Client: The target is serine acetyltransferase from the Terrabacteria group: MSHRGAVIINPKTVIGDNINIATGVTIGQTNRGEKQGCPVIGNRVWIGTNAVIVGKITIGDDVLIAPNSYVNVDIPSHSVVVGNPAKIMPRENATEGYINNIV

The starting nanobody is: QVQLQESGGGLVQPGGSLRLSCAASGDTFNIFSVGWYRQAPGHQRELVAVKMRDGIAYYTESVKGRFTISRDNARKMVYLQMNSLKPEDTAVYYCNAEARIPDGGYPRPESYWGQGTQVTVSS

A model of the two together, with the target as the first chain:
Amino acid sequence: MSHRGAVIINPKTVIGDNINIATGVTIGQTNRGEKQGCPVIGNRVWIGTNAVIVGKITIGDDVLIAPNSYVNVDIPSHSVVVGNPAKIMPRENATEGYINNIV
Amino acid sequence: QVQLQESGGGLVQPGGSLRLSCAASGDTFNIFSVGWYRQAPGHQRELVAVKMRDGIAYYTESVKGRFTISRDNARKMVYLQMNSLKPEDTAVYYCNAEARIPDGGYPRPESYWGQGTQVTVSS
Repeated sequence: MSHRGAVIINPKTVIGDNINIATGVTIGQTNRGEKQGCPVIGNRVWIGTNAVIVGKITIGDDVLIAPNSYVNVDIPSHSVVVGNPAKIMPRENATEGYINNIV
Repeated sequence: QVQLQESGGGLVQPGGSLRLSCAASGDTFNIFSVGWYRQAPGHQRELVAVKMRDGIAYYTESVKGRFTISRDNARKMVYLQMNSLKPEDTAVYYCNAEARIPDGGYPRPESYWGQGTQVTVSS
């Protein structure tokens, strides 16, 4: 079932290691304004179903992006991100238990 | 690259206040967030506060309402004002900056750290 609700990623996007991208996710560019460009995404980022990540923004490491989130601002490392507009909540080990963590 | 140096740590009584400073030098143009982390003995390092380039600040719950992160871009300084200090705030505090650095035609995020400054809250 991994291909229902396609994942769309602009090829200019930079994505780090240990990334989980759920179905329906869009990672794309913004074509005008101060944030014209594509996202850069760090390591250990979990991106939930139908999340949208757009523009010349930087997402750090250890970030959990909840389903249906709309992200068009920079996200610091160690964050949980929810909603539209996105609410950023600092959280150490934000992706623990979500990205291939075997305890 | 970016170098960070903290200052302002020390010993303070419960209920007291302390202001930490972090001087940034080097190529600071691409920094998109600045922040403070802390690590107490026997614990993992934890985020305390972060301030984004757009000016929005975020805080961990245990310090919300007591700590304020601020930034002086002209002086390349980051500050953490710590009020109503508690013994559980005792830790080494680290300044952090995150930057979007070009690499081979594609930018990538990088993180920079200071050496830390000790804060001790004790009666």

Consultant: All structures and outcomes here are computed predictions, with no experimental check.

Client: Numbering each chain sequentially, what do the binder edits E98N and P107N do?

Consultant: They are predicted to be severely damaging. Originally, E98 hydrogen-bonds to target S77, including its backbone, while P107 rests against target V14 and V40. The mutant has no reliable placement, and either edit could be responsible.

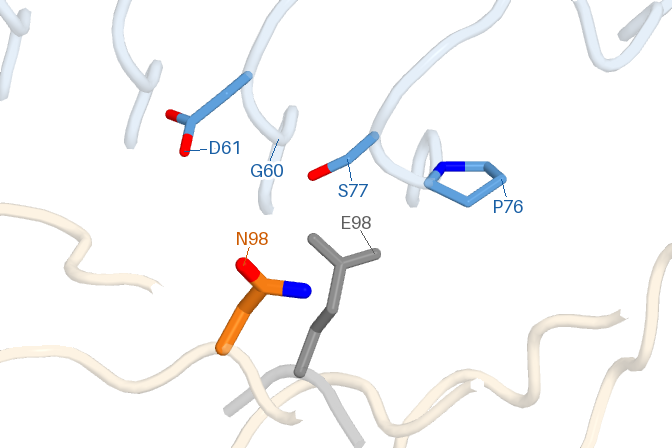
E98N is shown with target G60, D61, P76 and S77, with the old side chain gray, the new orange and the target blue. In every panel, a dashed line is a polar contact in that particular model; the text follows the consensus of the predictions, so the two can differ.

Client: What about Y58S with P109G?

Consultant: This mutant is expected to be a weaker binder than the start. Y58 lies against target I88 and P90, and P109 against target V40, G42 and T58. Smaller residues may sacrifice that packing, though the new pose is uncertain.

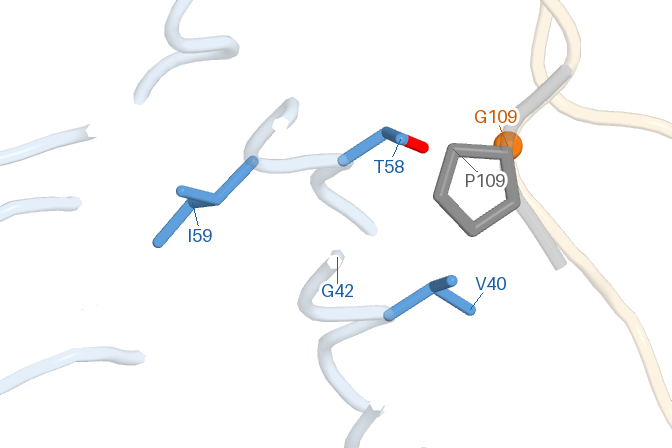
P109G appears with target V40, G42, T58 and I59.

Client: And F32D with Y106R?

Consultant: A much weaker binder is expected, so the start remains the incumbent. F32 covers target T58 and D74, while Y106 grazes target V14. No dependable pose emerges, perhaps because aspartate brings negative charge near D74, although the arginine may contribute.

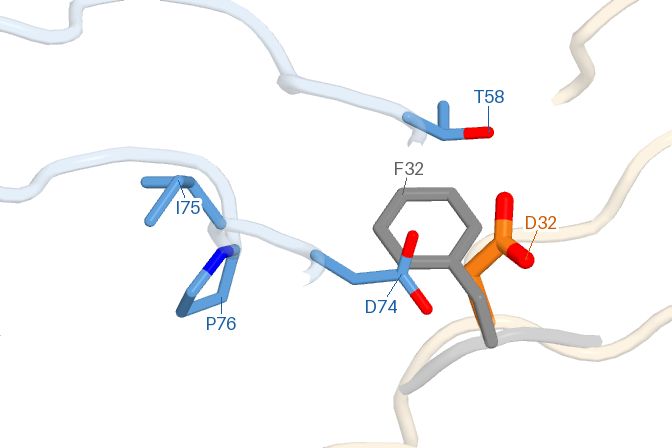
F32D is overlaid on the earlier pose beside target T58 and D74.

Client: How do Y106V and E110A fare?

Consultant: They are predicted to be advantageous, and this mutant becomes the incumbent. V106 settles against target V14, which tyrosine only brushed, so a compact hydrophobic group may fit better. Position 110 makes no lasting contact either way. Binder R53 also gains a salt bridge to target D74. Neither edit can take sole credit.

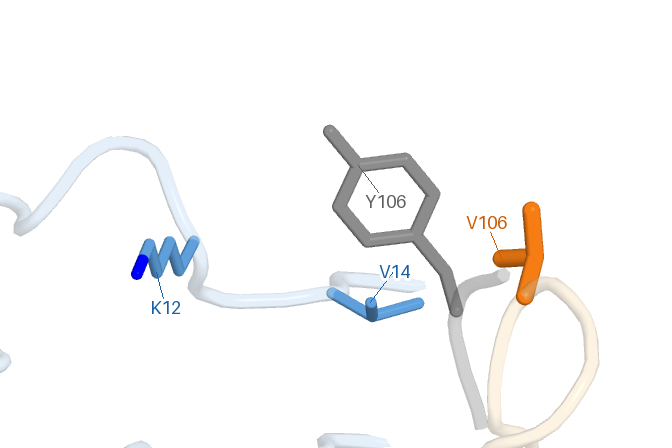
Y106V is drawn with target K12 and V14.

Client: What happens with S33F and R108G?

Consultant: The pair is predicted to be damaging. S33 only skims target P76, whereas F33 meets target W46, L64, A66, P67 and Y98 in a different pose. G108 loses arginine's faint contact with target V40. The large ring may not fit the original arrangement.

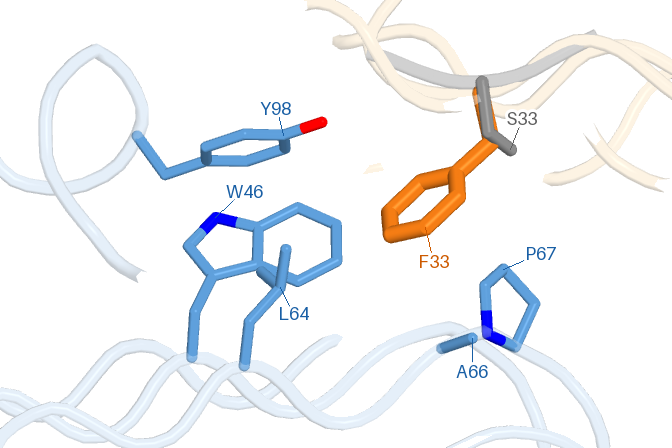
S33F is shown with target W46, L64, A66, P67 and Y98, the old binder overlaid on the new pose.

Client: And S33Y with D103N?

Consultant: This is expected to be a far weaker binder. It cannot be placed reliably. Since D103 has no stable contact, crowding near target P76 by the ring at binder position 33 is a plausible, unproven cause.

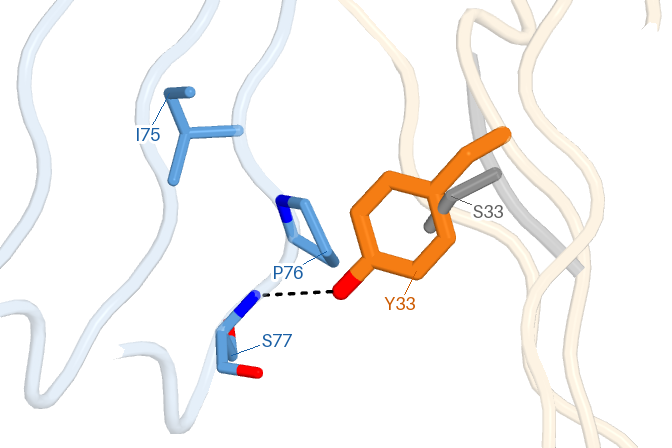
S33Y appears beside target I75, P76 and S77.

Client: What about Y58E and D103H?

Consultant: They are predicted to be tolerated, with no real gain, so the incumbent stays. E58 keeps target P90 but loses I88, and position 103 remains uninvolved. Binder R100 loses its hydrogen bond to target C38, and P109 trades target V40 for G60. The tyrosine ring seems dispensable.

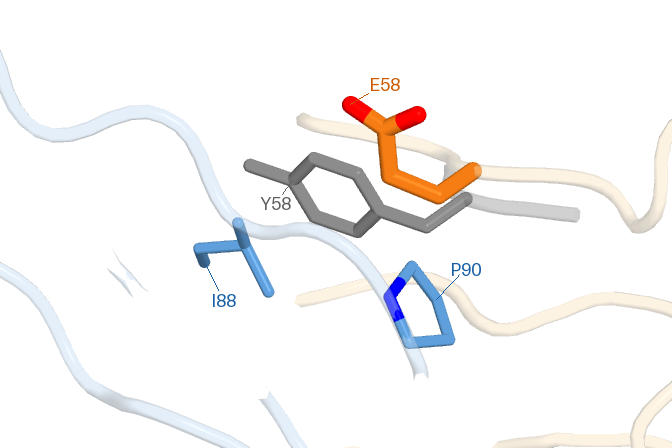
Y58E is shown with target I88 and P90.

Client: How about R100L with V106G?

Consultant: The prediction is that they are highly damaging. R100 hydrogen-bonds to target T58 and the backbones of C38 and I57, and lies along V40, K56 and T58. Leucine's side chain cannot make those bonds, and glycine removes the group touching target V14. Either loss could explain why no clear pose remains.

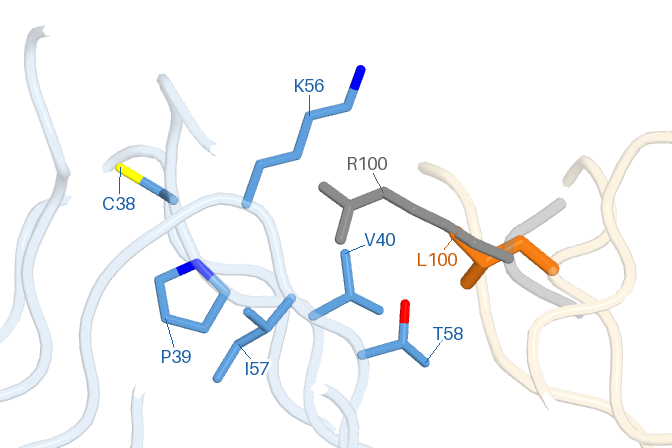
R100L is drawn among target C38, V40, K56, I57 and T58.

Client: And V50I with Y59E?

Consultant: Binding is expected to be about the same, and neither edit is kept. I50 adds target P90 to valine's contact with P76. Meanwhile, E59 loses tyrosine's slight touch on P90, and binder Y37 leaves target H78. These changes may cancel.

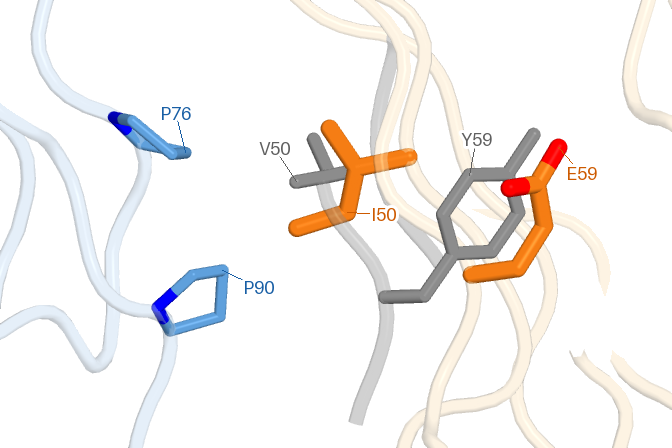
V50I and Y59E appear with target P76 and P90.

Client: What do V50W and S111N do?

Consultant: This mutant is expected to be a stronger binder and becomes the incumbent. Where valine reached only target P76, tryptophan spans P76, I88 and P90, a nonpolar patch suited to a broad ring. N111 hydrogen-bonds to target S77, where serine had no steady partner. Either edit could drive the gain.

Elsewhere, binder E98 gains packing against target P76, and P109 against target G60. Binder Y37, Y58 and R100 lose their links to target H78, I88 and C38, respectively.

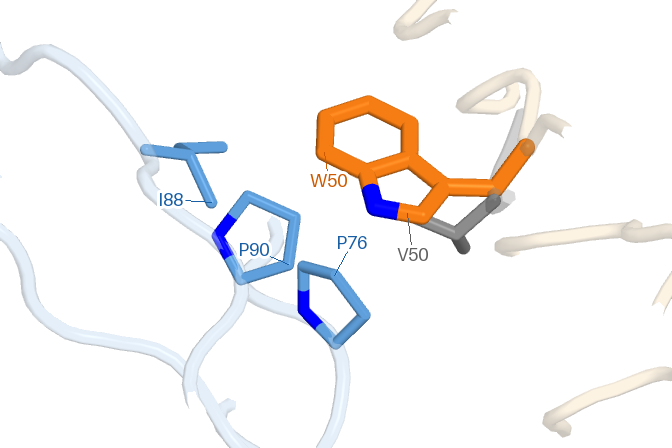
V50W is shown with target P76, I88 and P90.

Client: What about D54L alone?

Consultant: It is predicted to be very damaging. D54 only brushes target K35 and V73, yet the mutant has no convincing pose. Attraction between aspartate and lysine might matter, but such light contacts do not explain so large an effect.

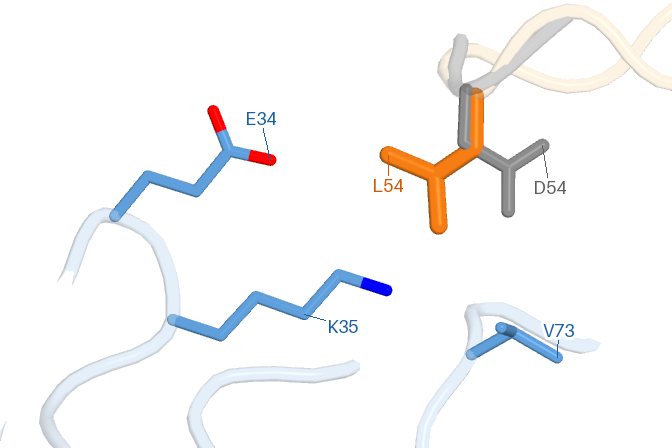
D54L is overlaid on the earlier pose near target E34, K35 and V73.

Client: And F32Y with R53Q?

Consultant: A much weaker binder is expected. Glutamine cannot keep R53's salt bridge to target D74, and tyrosine adds a hydroxyl to the ring lying against target T58 and D74. Both could hurt, though the mutant's placement is unresolved.

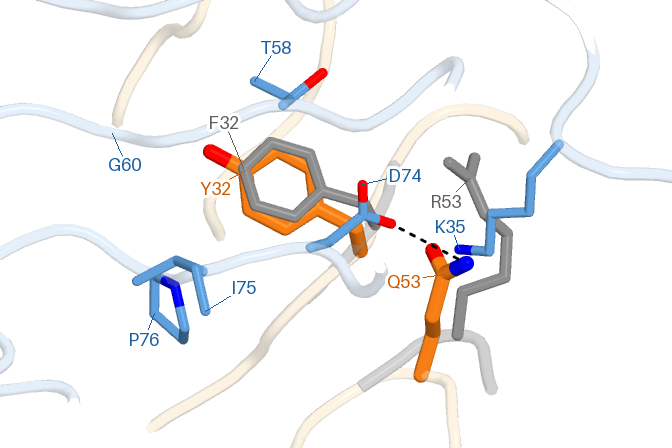
F32Y and R53Q appear with target residues including K35, T58 and D74.

Client: What if F32Y comes with W50D?

Consultant: That is also predicted to be severely damaging, with no trustworthy pose. Aspartate replaces the ring covering target P76, I88 and P90 with a small charged group, probably a poor match. The share due to F32Y, beside target T58 and D74, remains unknown.

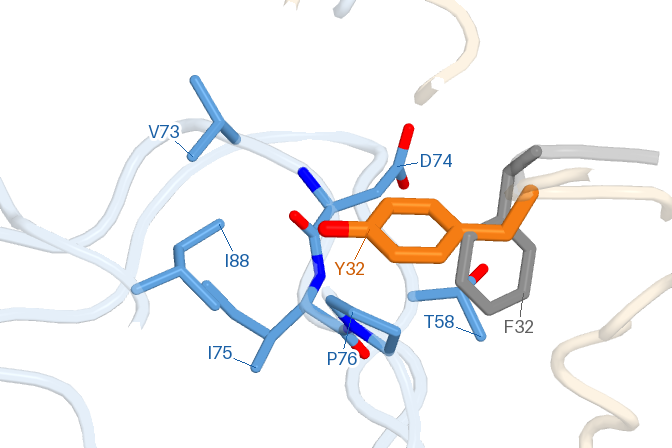
F32Y is overlaid on the earlier pose with target T58, D74 and P76.

Client: How does P102T fare?

Consultant: It is predicted to be advantageous and joins the incumbent. Neither proline nor threonine makes lasting contact with the target, so contacts do not explain the gain. An effect on the shape or flexibility of the CDR3 loop is possible.

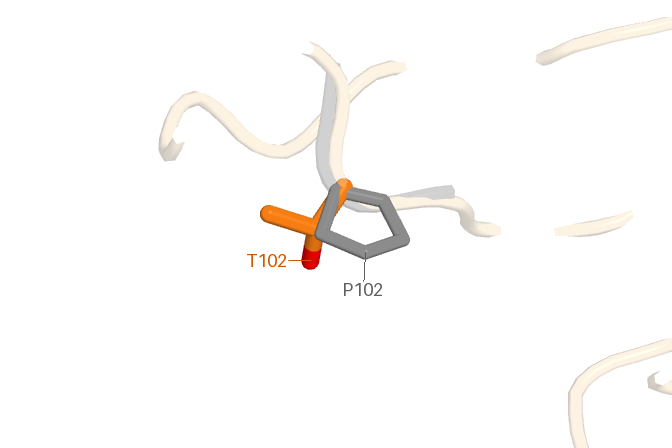
P102T is shown with no target residue close enough to draw.

Client: And I56N with D103L?

Consultant: These are predicted to be tolerated, leaving the incumbent in place. Neither original residue has a steady contact. N56 just reaches target I88 and L103 stays free, so the interface changes little.

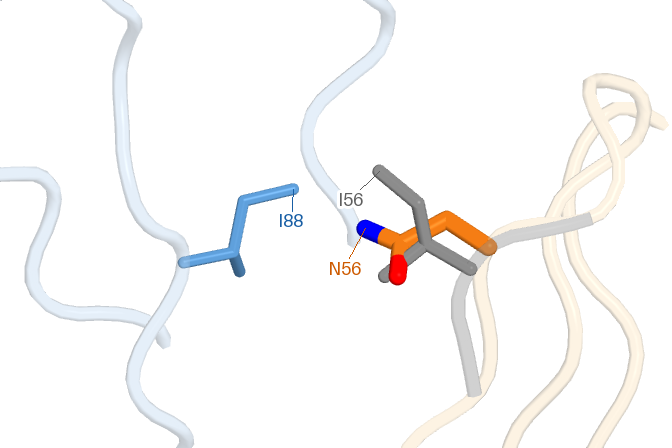
I56N appears beside target I88.

Client: What about F32M?

Consultant: This mutant is expected to be a far weaker binder. Methionine meets target T58 and D74 just as phenylalanine does, so the contact partners do not explain it. The flat, rigid ring may fill this site better than a flexible chain.

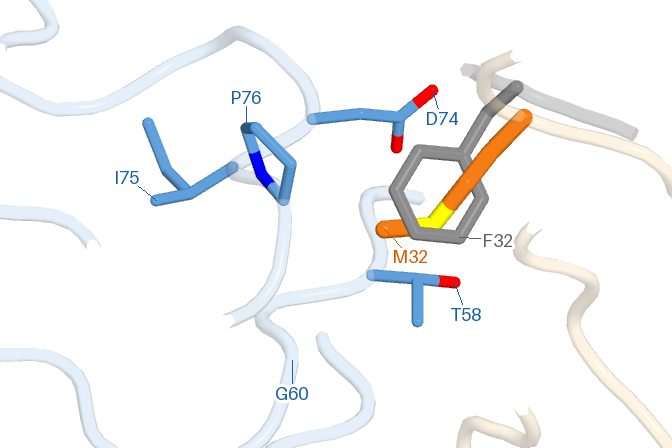
F32M is drawn with target T58, G60, D74, I75 and P76.

Client: How about M52Q with Y58R?

Consultant: Together they are predicted to be damaging. Q52 keeps target P76 but swaps packing against D74 for a hydrogen bond to its backbone. R58 keeps target P90 and bonds to the backbone of I88. Binder S33, Y37 and L47 gain contacts, but P109 loses target G60 and N111 loses target S77. The new hydrogen bonds may not repay the cost of burying polar groups.

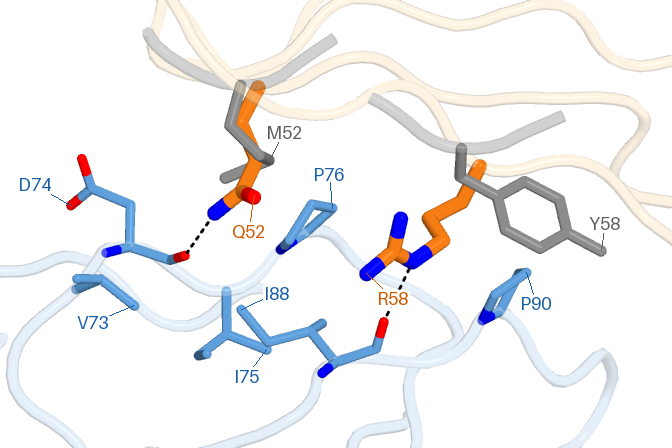
M52Q and Y58R appear with target D74, P76, I88 and P90.

Client: And N30G?

Consultant: It is predicted to be tolerated, without benefit, and is not carried forward. Neither residue holds a target contact, which fits the unchanged outcome.

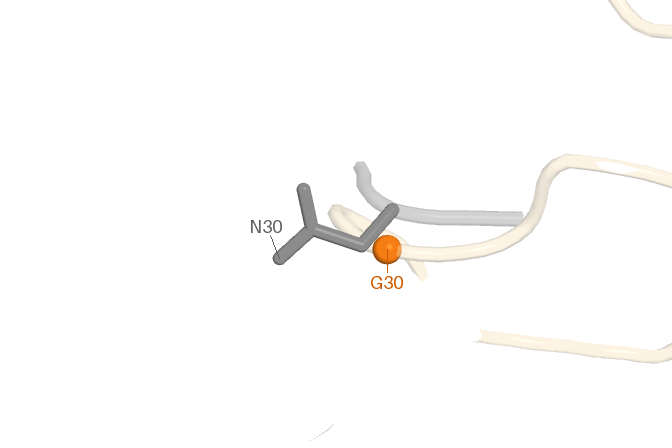
N30G is shown with no target residue within drawing range.

Client: What do P109K and A110E do?

Consultant: The mutant is expected to be a much weaker binder. K109 keeps target T58 and G60, loses G42 and forms a salt bridge with D61, while position 110 stays unengaged. Among other shifts, binder L47 leaves target P90 and N111 loses its bond to target S77. Proline's rigidity may be worth more than the salt bridge, but A110E also reverses part of an earlier favorable pair.

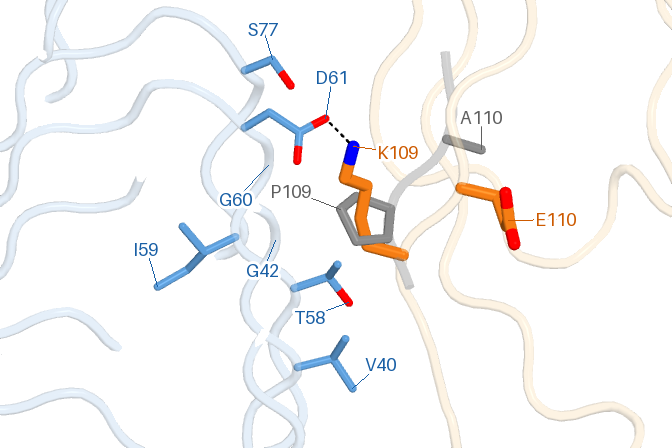
P109K and A110E appear with target G42, T58, G60 and D61.

Client: Which design comes out best?

Consultant: The incumbent carrying V50W, P102T, Y106V, E110A and S111N. It is expected to be a far stronger binder than the start, with moderate confidence in its modelled interface.

Its sequence is: QVQLQESGGGLVQPGGSLRLSCAASGDTFNIFSVGWYRQAPGHQRELVAWKMRDGIAYYTESVKGRFTISRDNARKMVYLQMNSLKPEDTAVYYCNAEARITDGGVPRPANYWGQGTQVTVSS

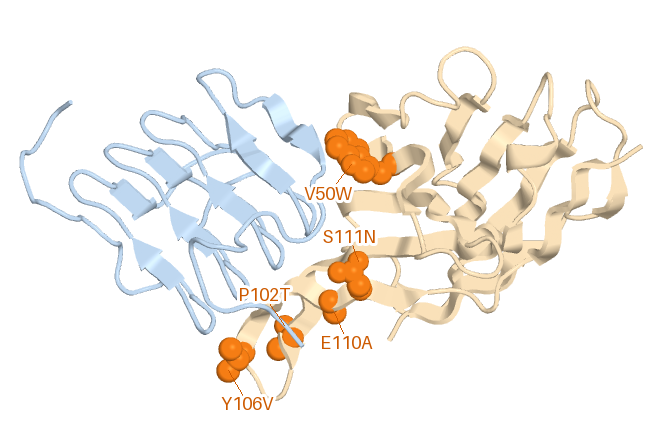
The final complex shows the target in pale blue and the binder in pale orange, with side chains that differ from the start as orange spheres.

Client: So what does this target want from a binder?

Consultant: The predictions favor nonpolar cover for target P76, I88 and P90, supplied by a broad ring at W50 with L47, M52 and Y58 alongside. They favor phenylalanine at binder position 32 against target T58 and D74, aspartate at 54, and probably a positive charge at 53. In CDR3, they favor E98 and N111 as hydrogen-bond partners for target S77, R100 reaching the backbone of target I57, compact nonpolar residues at 106, 107 and 109, and threonine over proline at 102. Many of these preferences rest on paired edits.

The clearest edits to avoid are F32M and D54L. Aromatic rings at binder position 33, aspartate at 50, and replacing R100 or P109 also look unfavorable, while positions 30, 56 and 103 appear permissive. An added hydrogen bond or salt bridge is no guarantee of stronger predicted binding.